# Mutations in an antibody Fv against a DUF4183 domain-containing protein

The target is a DUF4183 domain-containing protein from Paenibacillaceae.

Target sequence: MLPEVNRYFYLSPTDIQLNSPVTIPATQFTNDQGQPVTEFVTLGPSSYSSLFLNGILQKSSLSRISANALTLNAMGGTIYAGTSIILEIIHFSVIMDP

Starting Fv, numbered sequentially along each chain: VH: QVQLQESGPGLVKPSETLSLTCTVSGFSVSSYSLHWVRQAPGKGLEWLGVISIKGRTGYNTPFTSRLTISVDTSKNQFSLKLSSVTAADTAVYYCARFFQLALDHWGQGTLVTVSS VL: EIVLTQSPDFQSVTPKEKVTITCRASQSVYGFLHWYQQKPDQSPKLLIKHATELASGIPSRFSGSGSGTDFTLTINSLEAEDAATYYCQQNLDDEWTFGQGTKLEIK

Folding the sequences together gives this model.
Amino acid sequence: MLPEVNRYFYLSPTDIQLNSPVTIPATQFTNDQGQPVTEFVTLGPSSYSSLFLNGILQKSSLSRISANALTLNAMGGTIYAGTSIILEIIHFSVIMDP
Amino acid sequence: QVQLQESGPGLVKPSETLSLTCTVSGFSVSSYSLHWVRQAPGKGLEWLGVISIKGRTGYNTPFTSRLTISVDTSKNQFSLKLSSVTAADTAVYYCARFFQLALDHWGQGTLVTVSS
Amino acid sequence: EIVLTQSPDFQSVTPKEKVTITCRASQSVYGFLHWYQQKPDQSPKLLIKHATELASGIPSRFSGSGSGTDFTLTINSLEAEDAATYYCQQNLDDEWTFGQGTKLEIK
Repeated sequence: MLPEVNRYFYLSPTDIQLNSPVTIPATQFTNDQGQPVTEFVTLGPSSYSSLFLNGILQKSSLSRISANALTLNAMGGTIYAGTSIILEIIHFSVIMDP
Repeated sequence: QVQLQESGPGLVKPSETLSLTCTVSGFSVSSYSLHWVRQAPGKGLEWLGVISIKGRTGYNTPFTSRLTISVDTSKNQFSLKLSSVTAADTAVYYCARFFQLALDHWGQGTLVTVSS
Repeated sequence: EIVLTQSPDFQSVTPKEKVTITCRASQSVYGFLHWYQQKPDQSPKLLIKHATELASGIPSRFSGSGSGTDFTLTINSLEAEDAATYYCQQNLDDEWTFGQGTKLEIK
């Protein structure tokens, strides 16, 4: 049983005001190899995600994730320009031994 | 040149399994997320599901119990199986490639008729 | 499920006129709204991605606008070959949906 770990990186170019929901397309992220991303991995029943702002893990209620987008909910406050946003998606699979 | 081509039986009996294959050229099935979309005669487009680059699938809710999408990298193909079909499954079936937010290339489509 | 409602369902138009088709989403899809053209007996073809981006090889008479819930496809100076059905499609979430389609015919 091996976890599949995918990390996606975005550096906020501007202040993000969370007085309304904000989306960041997956295509604005890069992967661990610094390559452009076209989509986040599809979430499944045996997976979970973690969102980090400047390395600080956020509550899952801050965000929604689809293959195409990270959506930040309207929870108030500001994410300042230059903030590192990291999305980590971990998938677990169950391998049945022969 | 990017091409997708659907193939399979044009006639399927009720309660049986509809099985289609999409053969692609000009790209590897392992490098793109690949989708199935259908269109009943005279009707609009209906998204069925996807198989991602990592091999995970996502299905439209009405089809989660009947639909299987799979990939065969050695043949550069991906496939659709839809079980327990009824006349409501009569449609043109399209395969399509996802790139940069949208379905940028589509197959020609193949009509599948469900009839006794 | 995010429902996309197009308007009008059908429009008969004269060549060289400007045509506007709308798509309204039941909830915000932000910019994750795309437009496809389907000519009679053909497969769909990508026209506009991400609300405003013209797809490769698409004539500049086509343009898209809008964000959130209200989107517009515009054809400036309609050509005879633009007779087709046009669909909007959203993929903000993982359950993709299409609008019901807008059929354009040439007078």

All structures and outcomes here are computational predictions, with nothing measured in a laboratory.

## 1. Heavy F98K

Heavy F98K, in CDR-H3, makes predicted binding stronger. The original phenylalanine rests against target Glu39, whereas lysine forms a salt bridge with it and a hydrogen bond to target Asn68. Heavy Leu101 also gains contact with that asparagine. An amine probably suits this acidic, polar patch better than a nonpolar ring. The mutant becomes the parent, the design on which further mutations are made.

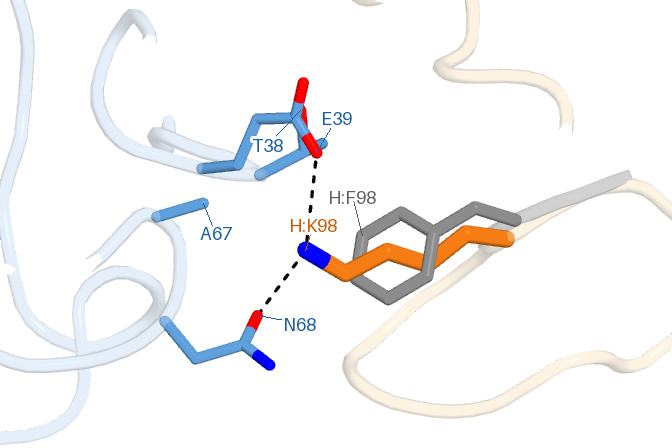
Heavy F98K near target Thr38, Glu39, Ala67 and Asn68, with the old side chain gray, the new one orange and target residues blue. Only one of the repeated predictions is pictured each time, with dashes for its possible hydrogen bonds; the text follows the consensus of the predictions, so the two can differ.

## 2. Light L92D

Light L92D, in CDR-L3, weakens predicted binding. Aspartate keeps the backbone hydrogen bond to target Ser66 and adds both a backbone hydrogen bond and a salt bridge to target Arg64. These gains do not explain the result, although stripping water from a carboxylate may cost more than they return. The parent keeps leucine.

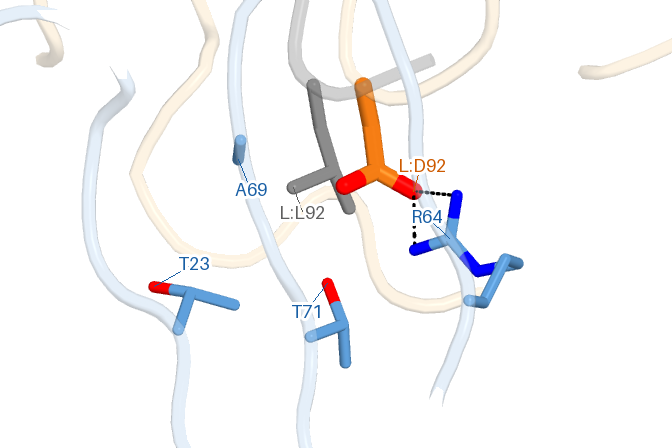
Light L92D with target Thr23, Arg64, Ala69 and Thr71.

## 3. Heavy R56S and K98R

With heavy R56S and K98R, predicted binding is much weaker. In CDR-H2, Ser56 gives up the salt bridge to target Glu4, stays against target His91 and bonds to the backbone of target Thr42. Heavy Arg98 retains lysine's partners and reaches the backbone of target Thr38, but heavy Leu101 loses target Thr27. The bulkier arginine may disturb CDR-H3, though the two effects cannot be separated. Neither mutation is kept.

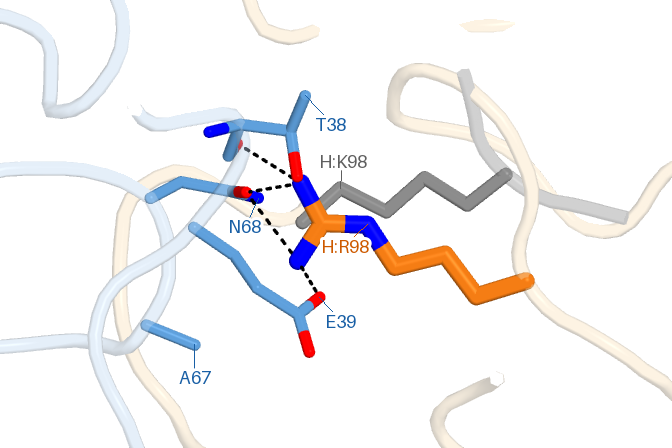
Heavy K98R with target Thr38, Glu39, Ala67 and Asn68.

## 4. Heavy Q100E and light W96M

Heavy Q100E with light W96M leaves predicted binding about the same. Heavy Gln100 only grazes target Thr27, as light Trp96 does target Asn68, and neither replacement makes a lasting contact. Both positions appear peripheral, and the parent is unchanged.

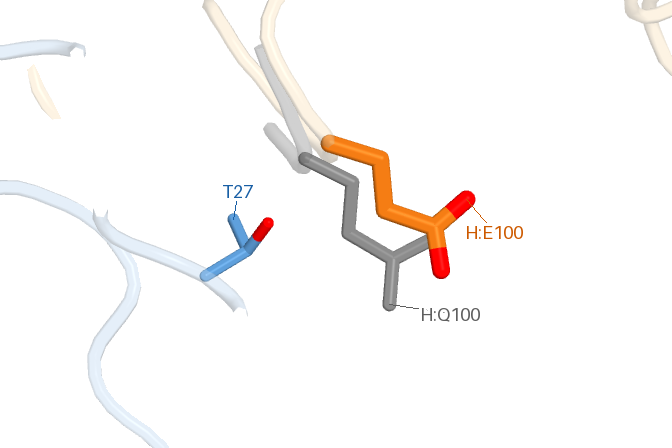
Heavy Q100E beside target Thr27.

## 5. Light Y30F and G31K

Light Y30F and G31K, both in CDR-L1, strengthen predicted binding. In the parent, light Tyr30 lies against target Pro21 and Thr23; phenylalanine covers these plus target Val22 and Thr71. Losing the hydroxyl may let the ring settle more closely on their nonpolar surfaces. Light residue 31 has no stable contact before or after, but replacing glycine could reshape the loop, so credit belongs to the pair. Both enter the parent.

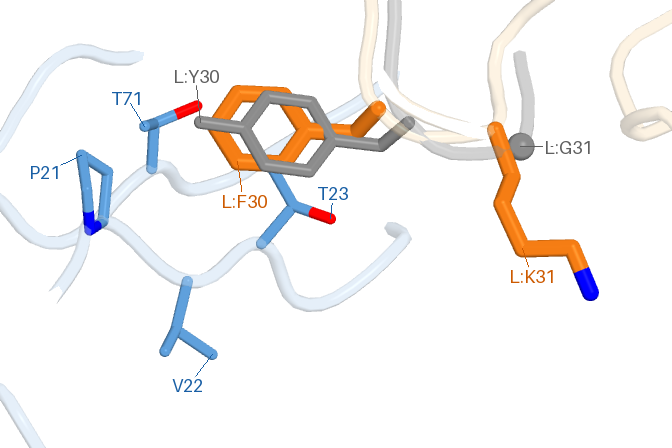
Light Y30F and G31K with target Pro21, Val22, Thr23 and Thr71.

## 6. Light F32H

Predicted binding is much weaker with light F32H. This CDR-L1 phenylalanine sits against target Thr23, Pro25, Asn68 and Ala69. The mutant cannot be placed reliably on the target, so its contacts are unknown, but a smaller, more polar ring plausibly fills the site poorly. Phenylalanine stays.

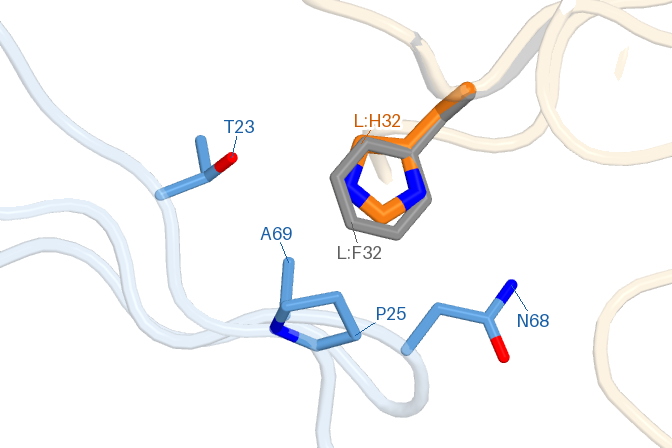
Light F32H overlaid on the parent's pose, with target Thr23, Pro25, Asn68 and Ala69.

## 7. Heavy I53P and light F30Y

Combining heavy I53P with light F30Y gives weaker predicted binding. In CDR-H2, proline loses most of isoleucine's contact with target Glu39, and heavy Lys54 leaves target Val41. The restored light Tyr30 keeps target Pro21 and Thr23 but not Val22 or Thr71. Either a constrained heavy loop or the returning hydroxyl could be responsible, and both mutations are dropped.

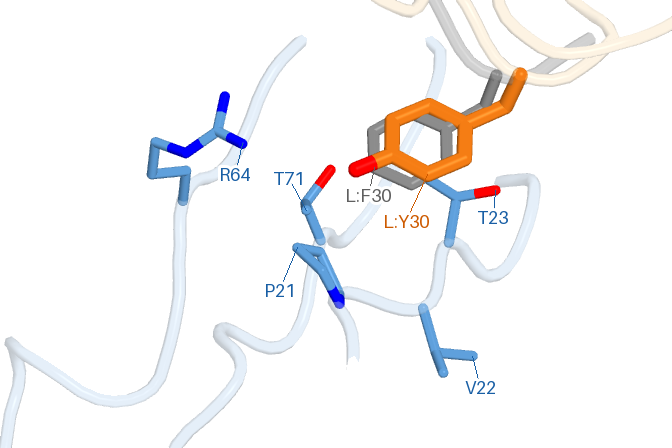
Light F30Y with target Pro21, Val22, Thr23, Arg64 and Thr71.

## 8. Heavy R56N and K98Y

Heavy R56N and K98Y weaken predicted binding sharply. They remove the positive charges that pair with target Glu4 and Glu39, respectively, and neither neutral replacement can form a salt bridge. Lost charge pairing is a likely cause, but no dependable model of the complex emerges to confirm it. The parent stands.

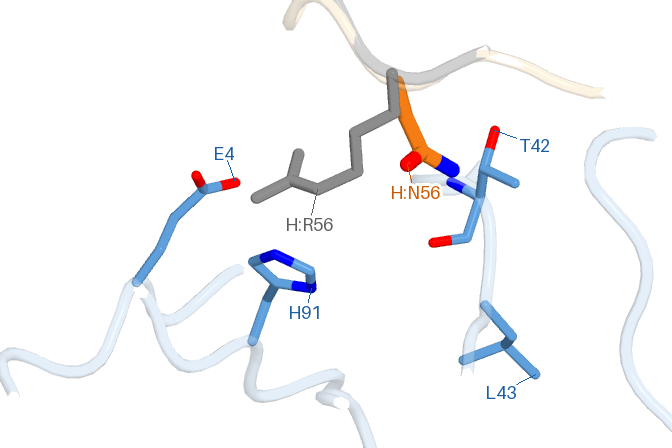
Heavy R56N overlaid on the parent's pose, with target Glu4, Thr42, Leu43 and His91.

## 9. Heavy I53V and light F30R

The mutant carrying heavy I53V and light F30R has much weaker predicted binding. The shorter heavy Val53 scarcely reaches target Glu39, while light Arg30 holds only target Thr23, giving up Pro21, Val22 and Thr71. A flexible, charged side chain seems a poor substitute for a flat ring here, though valine may share the cost. Neither is retained.

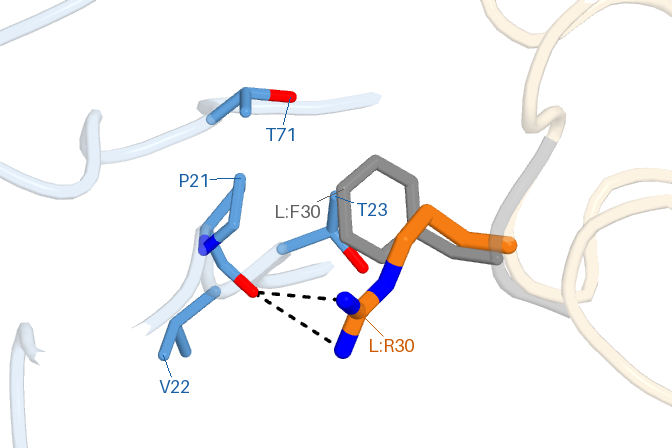
Light F30R with target Pro21, Val22, Thr23 and Thr71.

## 10. Heavy K98N and light F30Q

Heavy K98N together with light F30Q makes predicted binding far weaker. Heavy Asn98 loses the salt bridge to target Glu39 and the hydrogen bond to target Asn68, and heavy Ile53 also leaves the glutamate. Light Gln30 touches only target Thr23. New contacts from heavy Arg56 and light Asp94 to target Leu43 apparently cannot compensate, and the mutant is set aside.

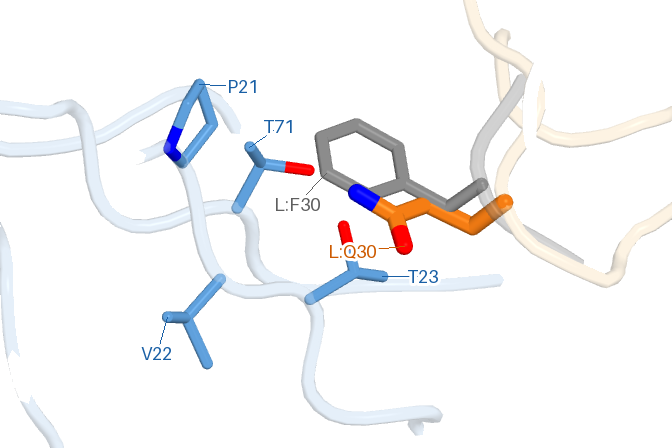
Light F30Q with target Pro21, Val22, Thr23 and Thr71.

## 11. Heavy K54A and light F30L

Predicted binding weakens greatly with heavy K54A and light F30L. Heavy Ala54 still meets target Val41, but light Leu30 retains only target Thr23. Other contacts also lapse: heavy Ile53 with target Glu39, heavy Leu101 with target Thr27, and light Phe32 with target Pro25. Hydrophobicity alone may be insufficient at light position 30, although alanine's part is not isolated. The parent is retained.

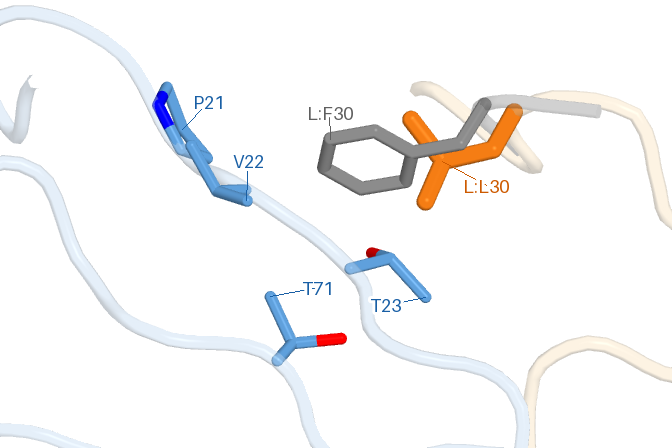
Light F30L with target Pro21, Val22, Thr23 and Thr71.

## 12. Heavy L101F

Heavy L101F, in CDR-H3, has little effect on predicted binding. Phenylalanine keeps leucine's contacts with target Thr27 and Asn68 and adds target Pro25. The site seems to accept a larger hydrophobic group without rewarding it, and leucine remains in the parent.

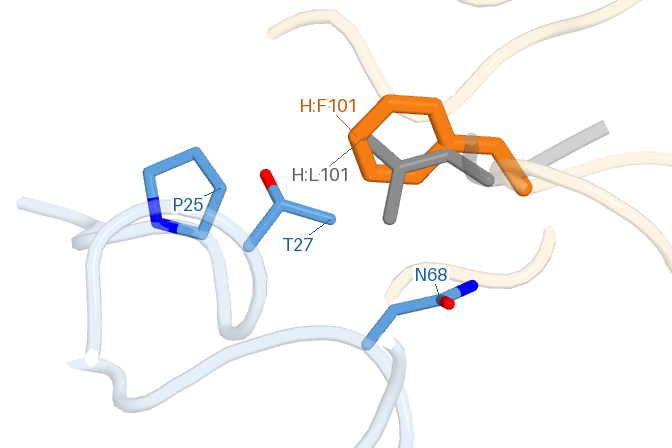
Heavy L101F with target Pro25, Thr27 and Asn68.

## 13. Heavy K98M and light N91P

Heavy K98M with light N91P yields much weaker predicted binding. Methionine resembles lysine in length but lacks the amine that engages target Glu39 and Asn68. Proline may distort the CDR-L3 backbone, which also bonds to target Asn68. Both explanations are tentative because the mutant's position on the target is uncertain. Neither mutation goes forward.

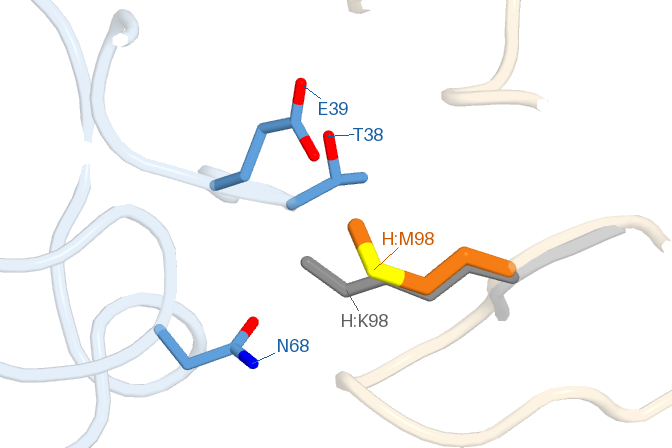
Heavy K98M overlaid on the parent's pose, with target Thr38, Glu39 and Asn68.

## 14. Heavy S52R and light N91V

With heavy S52R and light N91V, predicted binding is stronger. In CDR-H2, serine only brushes target Glu39 and Thr42; arginine forms a salt bridge with the former and lies against the latter. Heavy Lys54 trades target Val41 for a hydrogen bond to target Asn6, and heavy Ile53 leaves target Glu39. Light Val91 preserves the backbone bond to target Asn68. The added charge pair is a plausible cause, but valine may contribute too. This mutant becomes the parent.

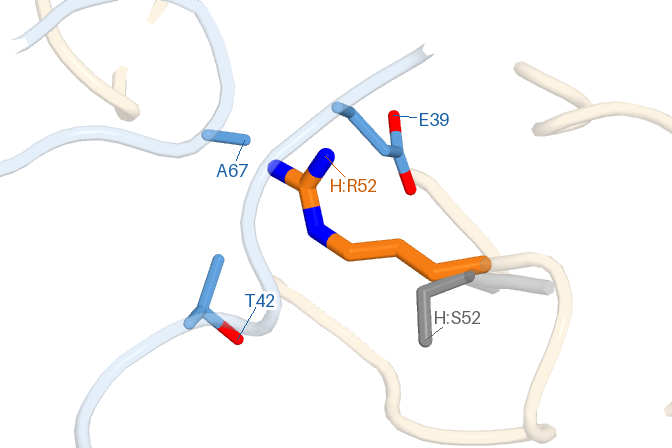
Heavy S52R with target Glu39, Thr42 and Ala67.

## 15. Heavy S33G and light V91D

Heavy S33G and light V91D weaken predicted binding. Glycine removes the CDR-H1 hydrogen bond to target Glu39. Light Asp91 keeps its backbone bond to target Asn68 and adds another hydrogen bond there, while heavy Leu101 loses contact with that residue. The losses, perhaps with the cost of burying a charge, seem to outweigh the gain. Both mutations are discarded.

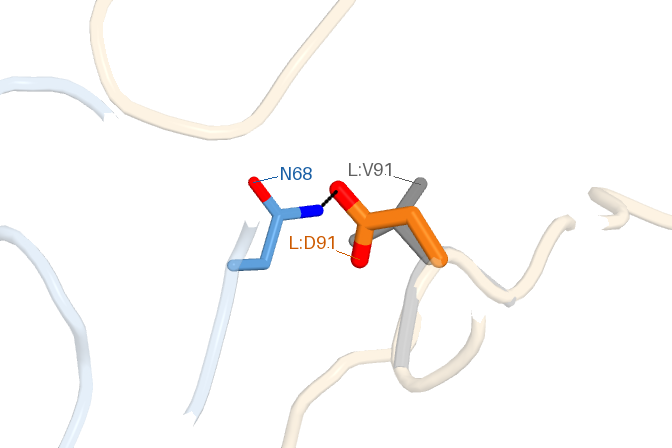
Light V91D beside target Asn68.

## 16. Light D94E

Light D94E, in CDR-L3, makes predicted binding much weaker. Aspartate fits against target Ser66 and hydrogen-bonds to the backbone of target Ala67. Glutamate has the same charge with an extra methylene, which suggests that reach and geometry matter here, although the modelled complex is too uncertain to show how. The parent keeps aspartate.

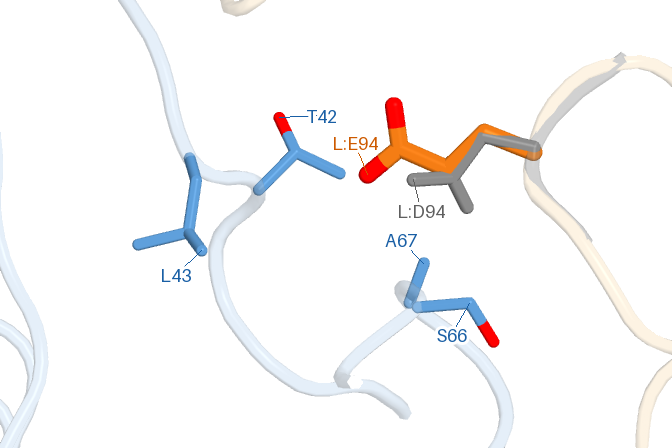
Light D94E overlaid on the parent's pose, with target Thr42, Leu43, Ser66 and Ala67.

## 17. Heavy K98N

On its own, heavy K98N gives far weaker predicted binding. The short, neutral asparagine hardly reaches target Glu39, losing both that salt bridge and the hydrogen bond to target Asn68. With no accompanying mutation, this mutant directly supports the importance of lysine, which stays.

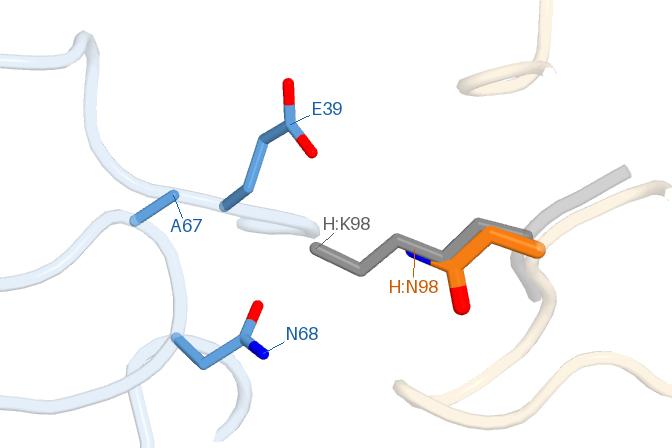
Heavy K98N with target Glu39, Ala67 and Asn68.

## 18. Heavy R56Q and light D93Q

Predicted binding is essentially unchanged by heavy R56Q and light D93Q. Heavy Gln56 gives up target Glu4 and His91, instead lying against target Val41 and Thr42 and hydrogen-bonding to the threonine's backbone and side chain. These contacts may offset the lost salt bridge. Light residue 93 only skims target Ser66 in either form. Neither mutation is adopted.

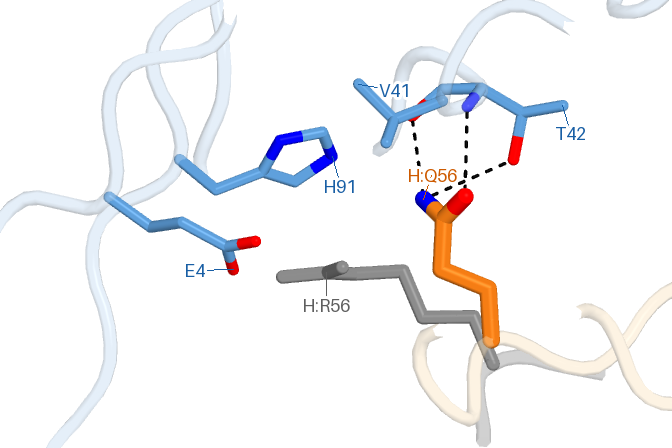
Heavy R56Q with target Glu4, Val41, Thr42 and His91.

## The final design and what the predictions favor

The best design carries heavy S52R and F98K with light Y30F, G31K and N91V. Its predicted binding is much stronger than that of the starting Fv, and its interface is modelled with confidence.

Final sequence: VH: QVQLQESGPGLVKPSETLSLTCTVSGFSVSSYSLHWVRQAPGKGLEWLGVIRIKGRTGYNTPFTSRLTISVDTSKNQFSLKLSSVTAADTAVYYCARKFQLALDHWGQGTLVTVSS VL: EIVLTQSPDFQSVTPKEKVTITCRASQSVFKFLHWYQQKPDQSPKLLIKHATELASGIPSRFSGSGSGTDFTLTINSLEAEDAATYYCQQVLDDEWTFGQGTKLEIK

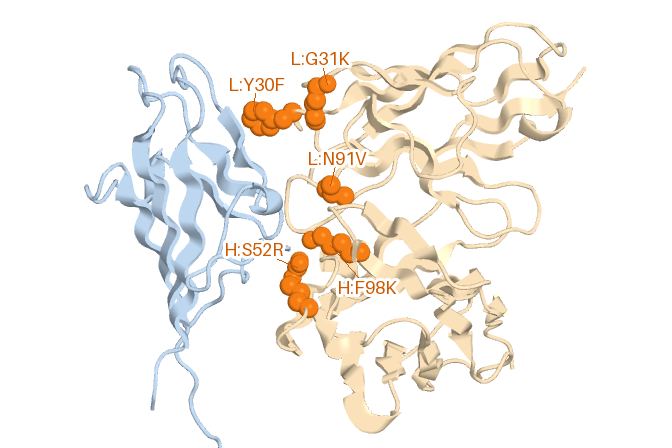
The final complex, with the target pale blue, the binder pale orange and side chains that differ from the start as orange spheres.

On the heavy chain, the predictions favor positive charge and hydrogen bond donors around target Glu39, supplied by Lys98, Arg52 and Ser33. Heavy Lys98 is the best supported, as every mutant replacing it has much weaker predicted binding. Heavy Lys54 and Arg56 pair with target Glu4, though glutamine at 56 is tolerated alongside light D93Q. Heavy position 101 accepts leucine or phenylalanine.

On the light chain, they favor phenylalanine at 30 and 32, covering the target surface around Pro21, Thr23 and Pro25, although the evidence at 30 comes entirely from double mutants. Light Val91 and Leu92 bond through the backbone to target Asn68 and Ser66, and the short light Asp94 suits the backbone of target Ala67.

The changes to avoid, by these predictions, are polar or nonaromatic substitutes for the light-chain rings, aspartate at light 92, a longer acid at light 94 and loss of heavy Lys98.